# Nanobody substitutions at the helical face of a YlbF family regulator

The target was a YlbF family regulator. Its binding site was a mostly helical surface on which hydrophobic patches lay among glutamines and charged residues.

Target sequence: MSVEQASPDEQAAIEDLGRELGERIAQTQEYERFETAREAVQRDEEVQAKIDEFEQLRAEFMQARETGQATNSGLQKVQEAQDELHSMPVMSEFLDAQDDLTDTLEAVNEAISEPLAVDFGGEAGGCCQD

Starting nanobody (VHH) sequence: QVQLVESGGGVVQAGGSLRLSCAASGSIFDIDVMAWYRQAPGNVRRLVAAIMNDPSDTNYEDSVRGRFTISRDNAENTVSLQMNSLKPEDTAIYYCNVIQLGPRGRYKRNSWGQGTQVTVSS

The two are predicted to dock like this:
Amino acid sequence: MSVEQASPDEQAAIEDLGRELGERIAQTQEYERFETAREAVQRDEEVQAKIDEFEQLRAEFMQARETGQATNSGLQKVQEAQDELHSMPVMSEFLDAQDDLTDTLEAVNEAISEPLAVDFGGEAGGCCQD
Amino acid sequence: QVQLVESGGGVVQAGGSLRLSCAASGSIFDIDVMAWYRQAPGNVRRLVAAIMNDPSDTNYEDSVRGRFTISRDNAENTVSLQMNSLKPEDTAIYYCNVIQLGPRGRYKRNSWGQGTQVTVSS
């Protein structure tokens, strides 16, 4: 059984369905909750200060590793700052909303992937594989 | 989200050995550090050993150096802690933890497993 290439009109129709899917995802309660939580993180000065603290400790630890000076104390400080950040209510709500949205996106990806021989989606927010 | 499942704890006599294992699953892309922590009753949770993406890049608490060996199997996404010459003061709940040190702006929930009890009797 041969596989036929999609015509330009079929490709455009597929792209339109993809756009419609994205618009519908953007209308879900999960997406709206996520956007609201993301904005709350961005405008919360205490959370932003804690993020800066975590990022500074992370950068210091990574630099210490590069120079062979990394310590257990440095790593533990990074881990503790991460836990403190994630326990703040605004940040915890963002992480919960992110988890719920991720579950929805994974279900959509599974539905798209089922008729395909490949996994359609990658990780949301895509980072390079190293 | 990364899920962590610890195993291998138990009761052992002083001088004995145990091997702890921790399997990571879920969104395991971007795990930079895998670590073992322990918490004895009435004490804070403290780092025991850590291993980076490069399996030769390890750190140990002074009290376990030479007795404990941390190792990482990137193909199975597991981290193990071989504990030799165990002492009563090693008694604690041992927790696996991961740290994702990715670029600024990446915030992924970091979770702890339920922990595995290690009890060293004299």

All structures and binding effects were computed rather than measured, and they may be mistaken. Numbering runs sequentially along each chain, without an antibody scheme. Target residues are labelled as such, and all others belong to the nanobody.

At the start, framework residues met target N72, L75, Q76, Q79 and D83, CDR2 lay against target F61 and R65, and CDR3 spanned the helices from target I51 to D99. Each mutant was made from and compared with the baseline, the best design up to that point.

## CDR2 and the CDR3 loop

A50L/G102Q weakened the modelled interaction and was dropped. A50 in CDR2 had only grazed target L75, as G102 in CDR3 had target R58. The mutant could not be placed reliably on the target, so crowding by a larger side chain remained only a possibility.

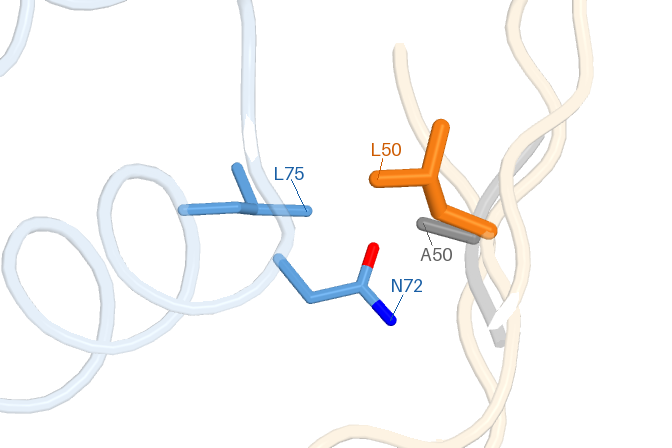
A50L beside target N72 and L75, with the old side chain in gray, the new one in orange and target residues in blue. Dashes in these pictures mark polar contacts in a single prediction; the text follows the consensus of the predictions, so the two can differ.

With Q100R/Y107W, the modelled interaction grew stronger, and both CDR3 substitutions entered the baseline. Position 100 made no lasting contact before or after. Y107 had rested against target I51 and M91, whereas W107 met target M91, F94 and Q129 and kept the backbone hydrogen bond to target Q98. The larger ring plausibly suited this mostly hydrophobic patch, but its effect was not isolated.

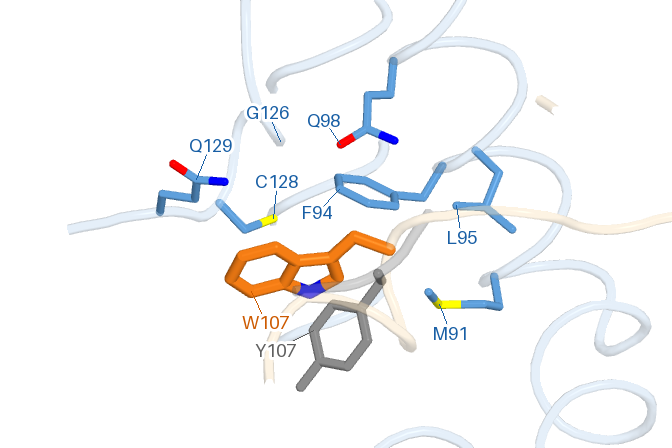
Y107W among target M91, F94, L95, Q98 and Q129.

N59T/G102E left the modelled interaction about the same, and the baseline stood. Position 59 in CDR2 exchanged a hydrogen bond to the backbone of target A70 for one to target N72. E102 only brushed target R58, forming no salt bridge despite the opposite charges, and W112 lost its contacts with target Q79 and D83.

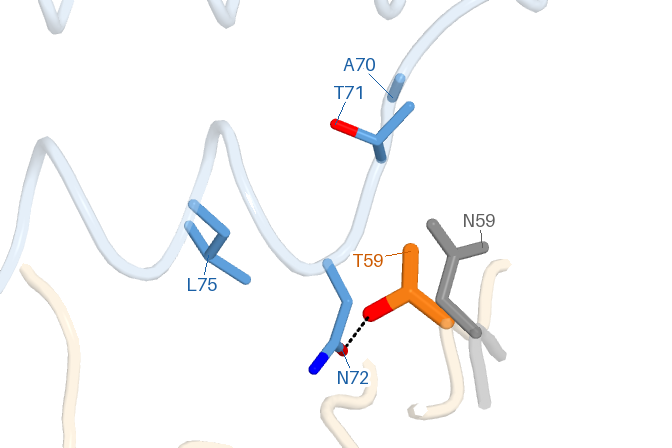
N59T near target A70, T71, N72 and L75.

P103E/W107K made little difference to the modelled interaction and was not kept. Position 103 stayed at the fringe of target E55 and R58. K107 gave up the tryptophan's packing and backbone hydrogen bond, but neighbouring R106 shifted from target F54 and E55 to target F94. This rearrangement may have offset the loss of the ring.

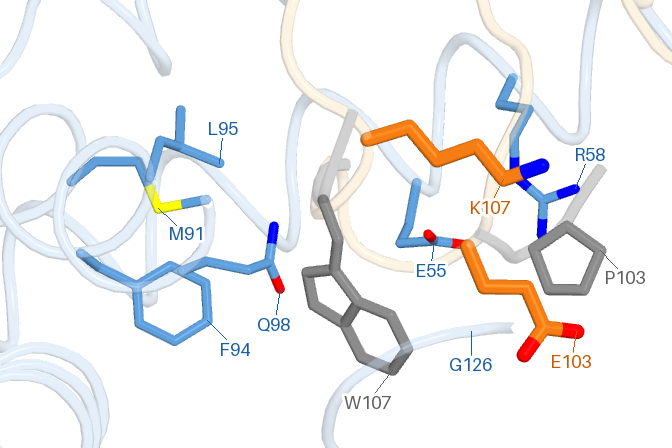
W107K and P103E with target E55, R58, M91, F94 and Q98.

## CDR1 and the charged patches around CDR3

S27K/M52F/R106K strengthened the modelled interaction and became the baseline. In CDR1, where serine had made no stable contact, K27 formed salt bridges with target D103 and E106. F52 kept the methionine's packing against target R65 and added an aromatic partner, target F61. K106 preserved the arginine's contacts with target F54, E55 and H86 and also reached target I51. Any of these gains could have contributed.

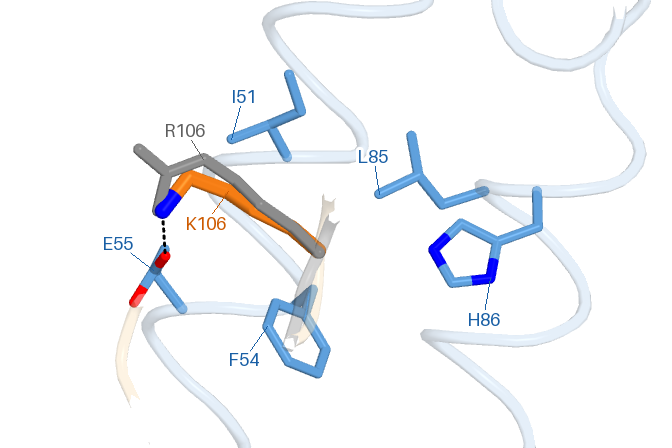
R106K beside target I51, F54, E55, L85 and H86.

After F52Y/P103E/K106G, the modelled interaction was weaker, so the baseline was retained. Y52 held target R65 but lost target F61, and E103 remained peripheral. G106 kept the backbone hydrogen bond to target H86 but had no side chain to lie along target I51 and F54 or pair with target E55. The losses at positions 52 and 106 were both plausible causes.

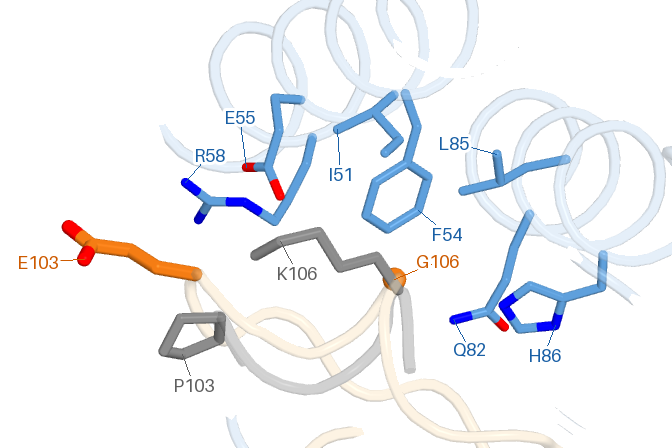
K106G and P103E with target I51, F54, E55, R58 and H86.

K27H/N59S/R109N made the modelled interaction much weaker and was discarded. H27 replaced the lysine's salt bridges with packing against target T102 and a hydrogen bond to target E106, while S59 bonded to target N72. The short, neutral N109 still touched target L95 and hydrogen-bonded to target D99, but lost the arginine's salt bridges to target D96 and D99 and its bond to the backbone of target S92. Removing positive charge along this acidic stretch probably mattered.

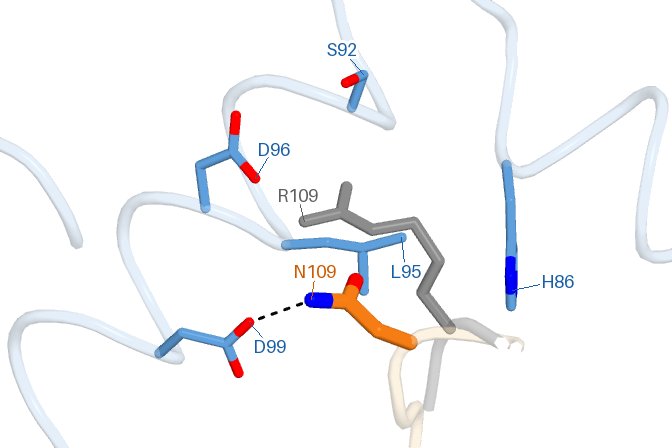
R109N among target H86, S92, L95, D96 and D99.

R100T/R109I gave a weaker modelled interaction and was set aside. T100 kept the bond to target Q82 that R100 now made through its backbone. I109 lay against target S92 and L95 but could not pair with target D96 or D99, suggesting that hydrophobic contact did not replace the arginine's charged tip.

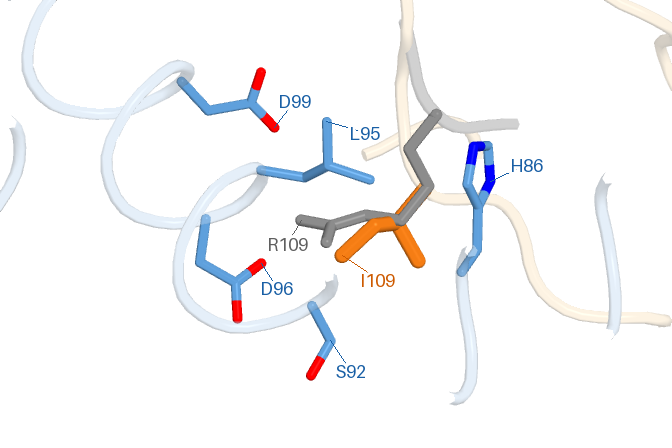
R109I with target H86, S92, L95, D96 and D99.

With K27S/G102P, the modelled interaction weakened, and neither substitution was kept. Returning to serine removed the salt bridges to target D103 and E106, while P102 gained a backbone hydrogen bond to target R58. The result fitted a useful role for K27, although the rigid proline may also have disturbed CDR3, where K106 lost its packing against target I51 and F54.

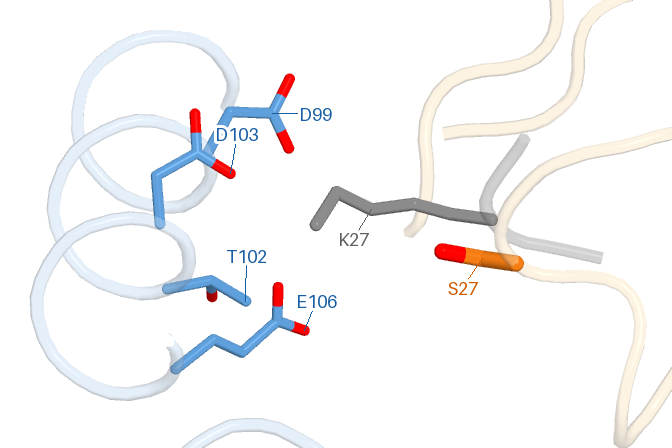
K27S near target D99, T102, D103 and E106.

## The rim and base of CDR3

V33R/R104H sharply weakened the modelled interaction and was dropped. V33 in CDR1 had rested against target L75, and R104 against target D130 at the end of the chain. Neither replacement found a stable partner. I99 also lost target L75 and L47 lost target Q76, so a long, charged residue at position 33 may have disrupted the surrounding packing. That effect could not be separated from the change at 104.

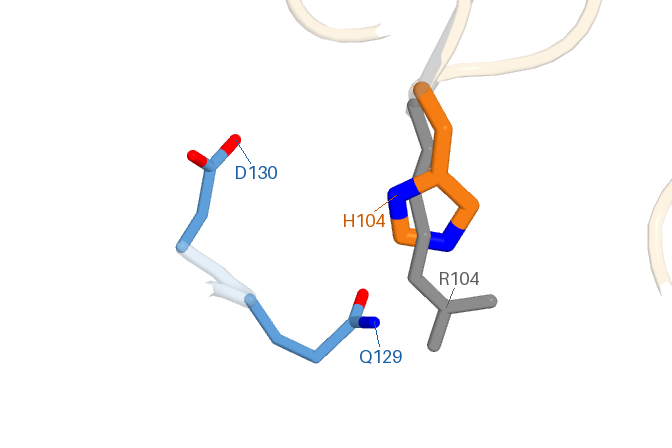
R104H beside target Q129 and D130.

For K106S/W107Y, the modelled interaction was essentially unchanged, and the baseline stayed. S106 lost target I51 but retained target F54 and H86, and a hydrogen bond replaced the salt bridge to target E55. Y107 reproduced the tryptophan's contacts except that with target Q129. Smaller side chains thus seemed able to do much the same work.

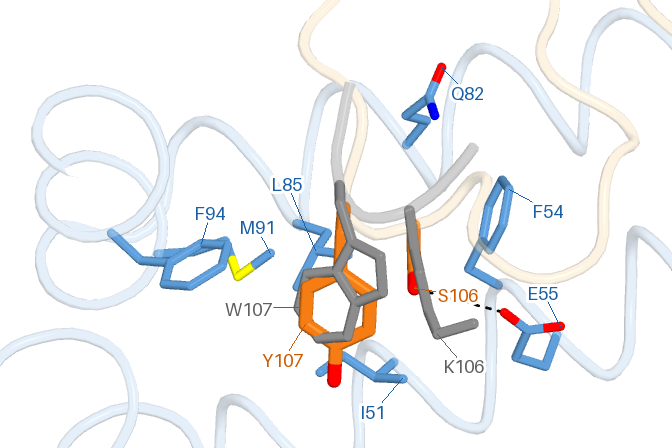
W107Y and K106S with target I51, F54, E55, M91 and F94.

I31E/N110S produced a stronger modelled interaction, and both substitutions were carried forward. Near the base of CDR3, N110 had only skimmed target Q79, whereas S110 hydrogen-bonded to target D83, a natural partner for a hydroxyl. Position 31 in CDR1 had no persistent contact in either form. Elsewhere, R100 gained packing against target Q82 and W107 against target V41, while K27 lost its bridge to target E106 and V33 its contact with target L75. The serine offered the more direct explanation, though an indirect effect of E31 remained possible.

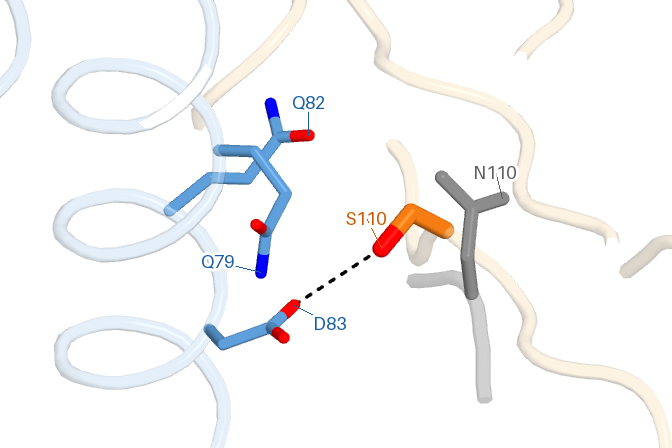
N110S near target Q79, Q82 and D83.

## The patch around target F61

N97Q/L101F/R109V left the modelled interaction far weaker and was not adopted. Position 97 lost a marginal contact with target Q79. L101 had packed against target F61 and M62, and F101 extended this to target R58, L75 and V78 but lost the backbone hydrogen bond to target R58. V109 gave up the contacts with target S92, L95 and D96. The outcome agreed with earlier replacements of R109, without clearing the other substitutions.

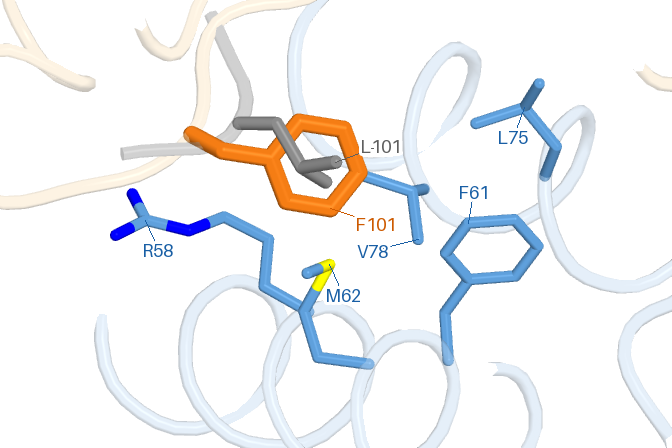
L101F among target R58, F61, M62, L75 and V78.

F52W/N59T/K108Q scarcely altered the modelled interaction, and the baseline was kept. W52 covered target F61 and R65 as phenylalanine had, T59 again hydrogen-bonded to target N72, and position 108 remained at the edge of target H86. The larger ring found no new partner, which may explain why it brought no evident benefit.

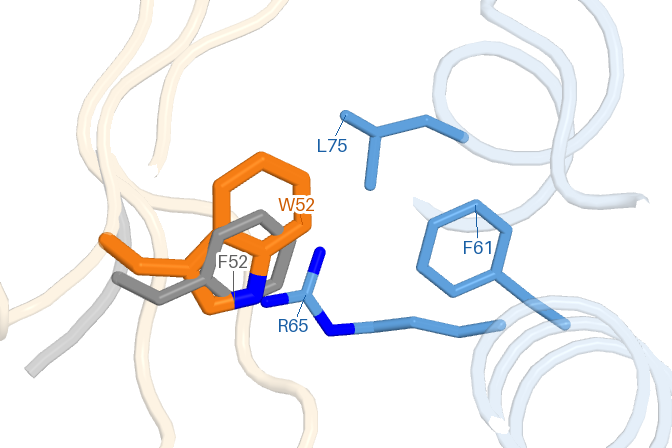
F52W beside target F61, R65 and L75.

With I99V/L101F/R104K, the modelled interaction became weaker, so the mutant was dropped. V99 added target V78 to its contacts, and F101 again packed broadly, this time keeping its backbone bond. However, K104 lost the arginine's packing and hydrogen bond at target D130, and the bonds from G105 to target Q82 and S110 to target D83 disappeared. These losses may have outweighed the added hydrophobic contact.

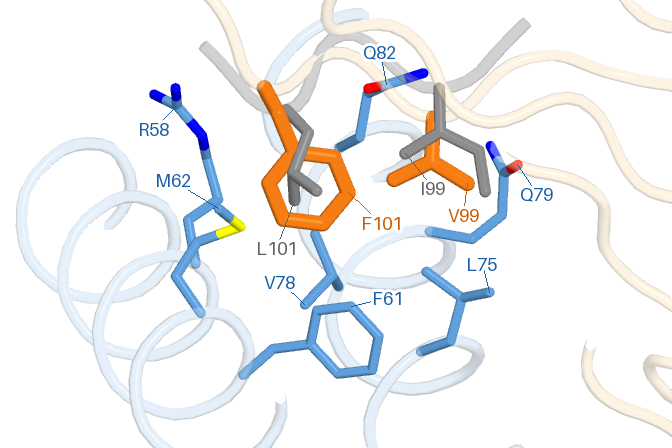
L101F and I99V with target R58, F61, M62, L75, V78 and Q79.

F52M/L101D/G102Y greatly weakened the modelled interaction and was discarded. M52 still met target F61 and R65. D101 formed a salt bridge with target R58 but gave up target F61 and M62, while Y102 reached target F54 and H86. Placing a charge at a hydrophobic patch was a likely cost, although the bulky tyrosine could also have displaced the loop.

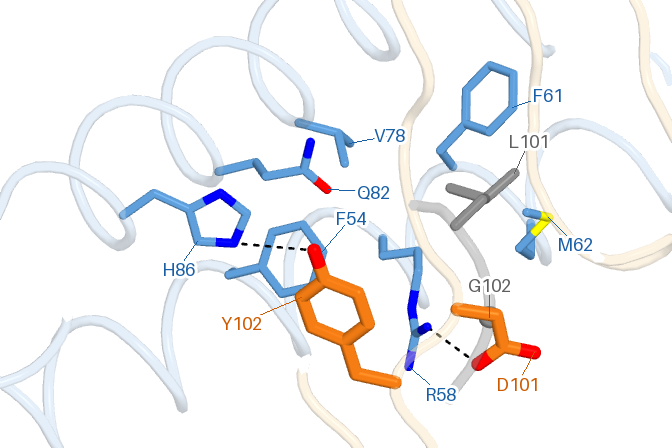
L101D and G102Y with target F54, R58, F61, M62 and H86.

## The whole interface

The best design carried S27K/I31E/M52F/Q100R/R106K/Y107W/N110S. Its modelled interaction was much stronger than that of the starting nanobody, and its interface was predicted with confidence.

Final sequence: QVQLVESGGGVVQAGGSLRLSCAASGKIFDEDVMAWYRQAPGNVRRLVAAIFNDPSDTNYEDSVRGRFTISRDNAENTVSLQMNSLKPEDTAIYYCNVIRLGPRGKWKRSSWGQGTQVTVSS

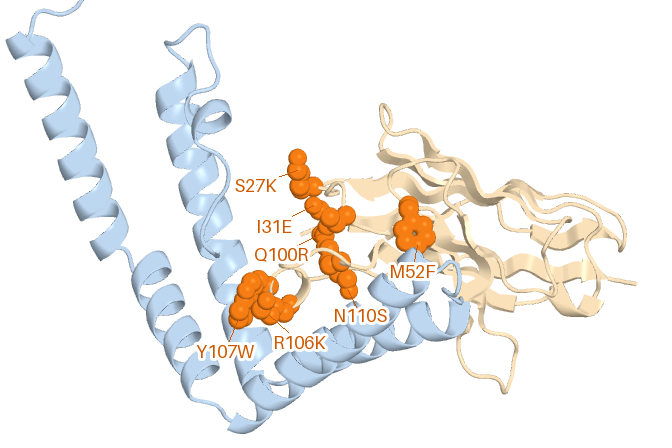
The final complex, with the target in pale blue, the nanobody in pale orange and side chains that differ from the start as orange spheres.

Because every mutant combined substitutions, preferences at single positions were inferred. The predictions most consistently favored arginine at 109, facing target S92, L95 and D96, and leucine at 101, against target F61 and M62. They also favored lysine at 27 near target D103, arginine at 104 beside target D130, and a small hydroxyl side chain at 110 for target D83. The unvaried Y37, R45, L47 and W112 held the framework against target N72 to D83, and D57 paired with target R65.

Phenylalanine or tryptophan at 52 suited target F61 and R65. Position 106 appeared to need a side chain that could meet target F54 and E55, as lysine and serine did. An aromatic residue at 107 covered target M91 and F94, although lysine was tolerated when the loop rearranged.

The predictions disfavored mutants that removed the positive charge at 27 or 109, replaced R104, put phenylalanine or aspartate at 101, reduced 106 to glycine, or placed larger residues at 33 or 50 beside target L75. Overall, they favored moderately sized hydrophobic residues on the central patch, flanked by basic and hydrogen-bonding side chains that reached the target's acidic residues.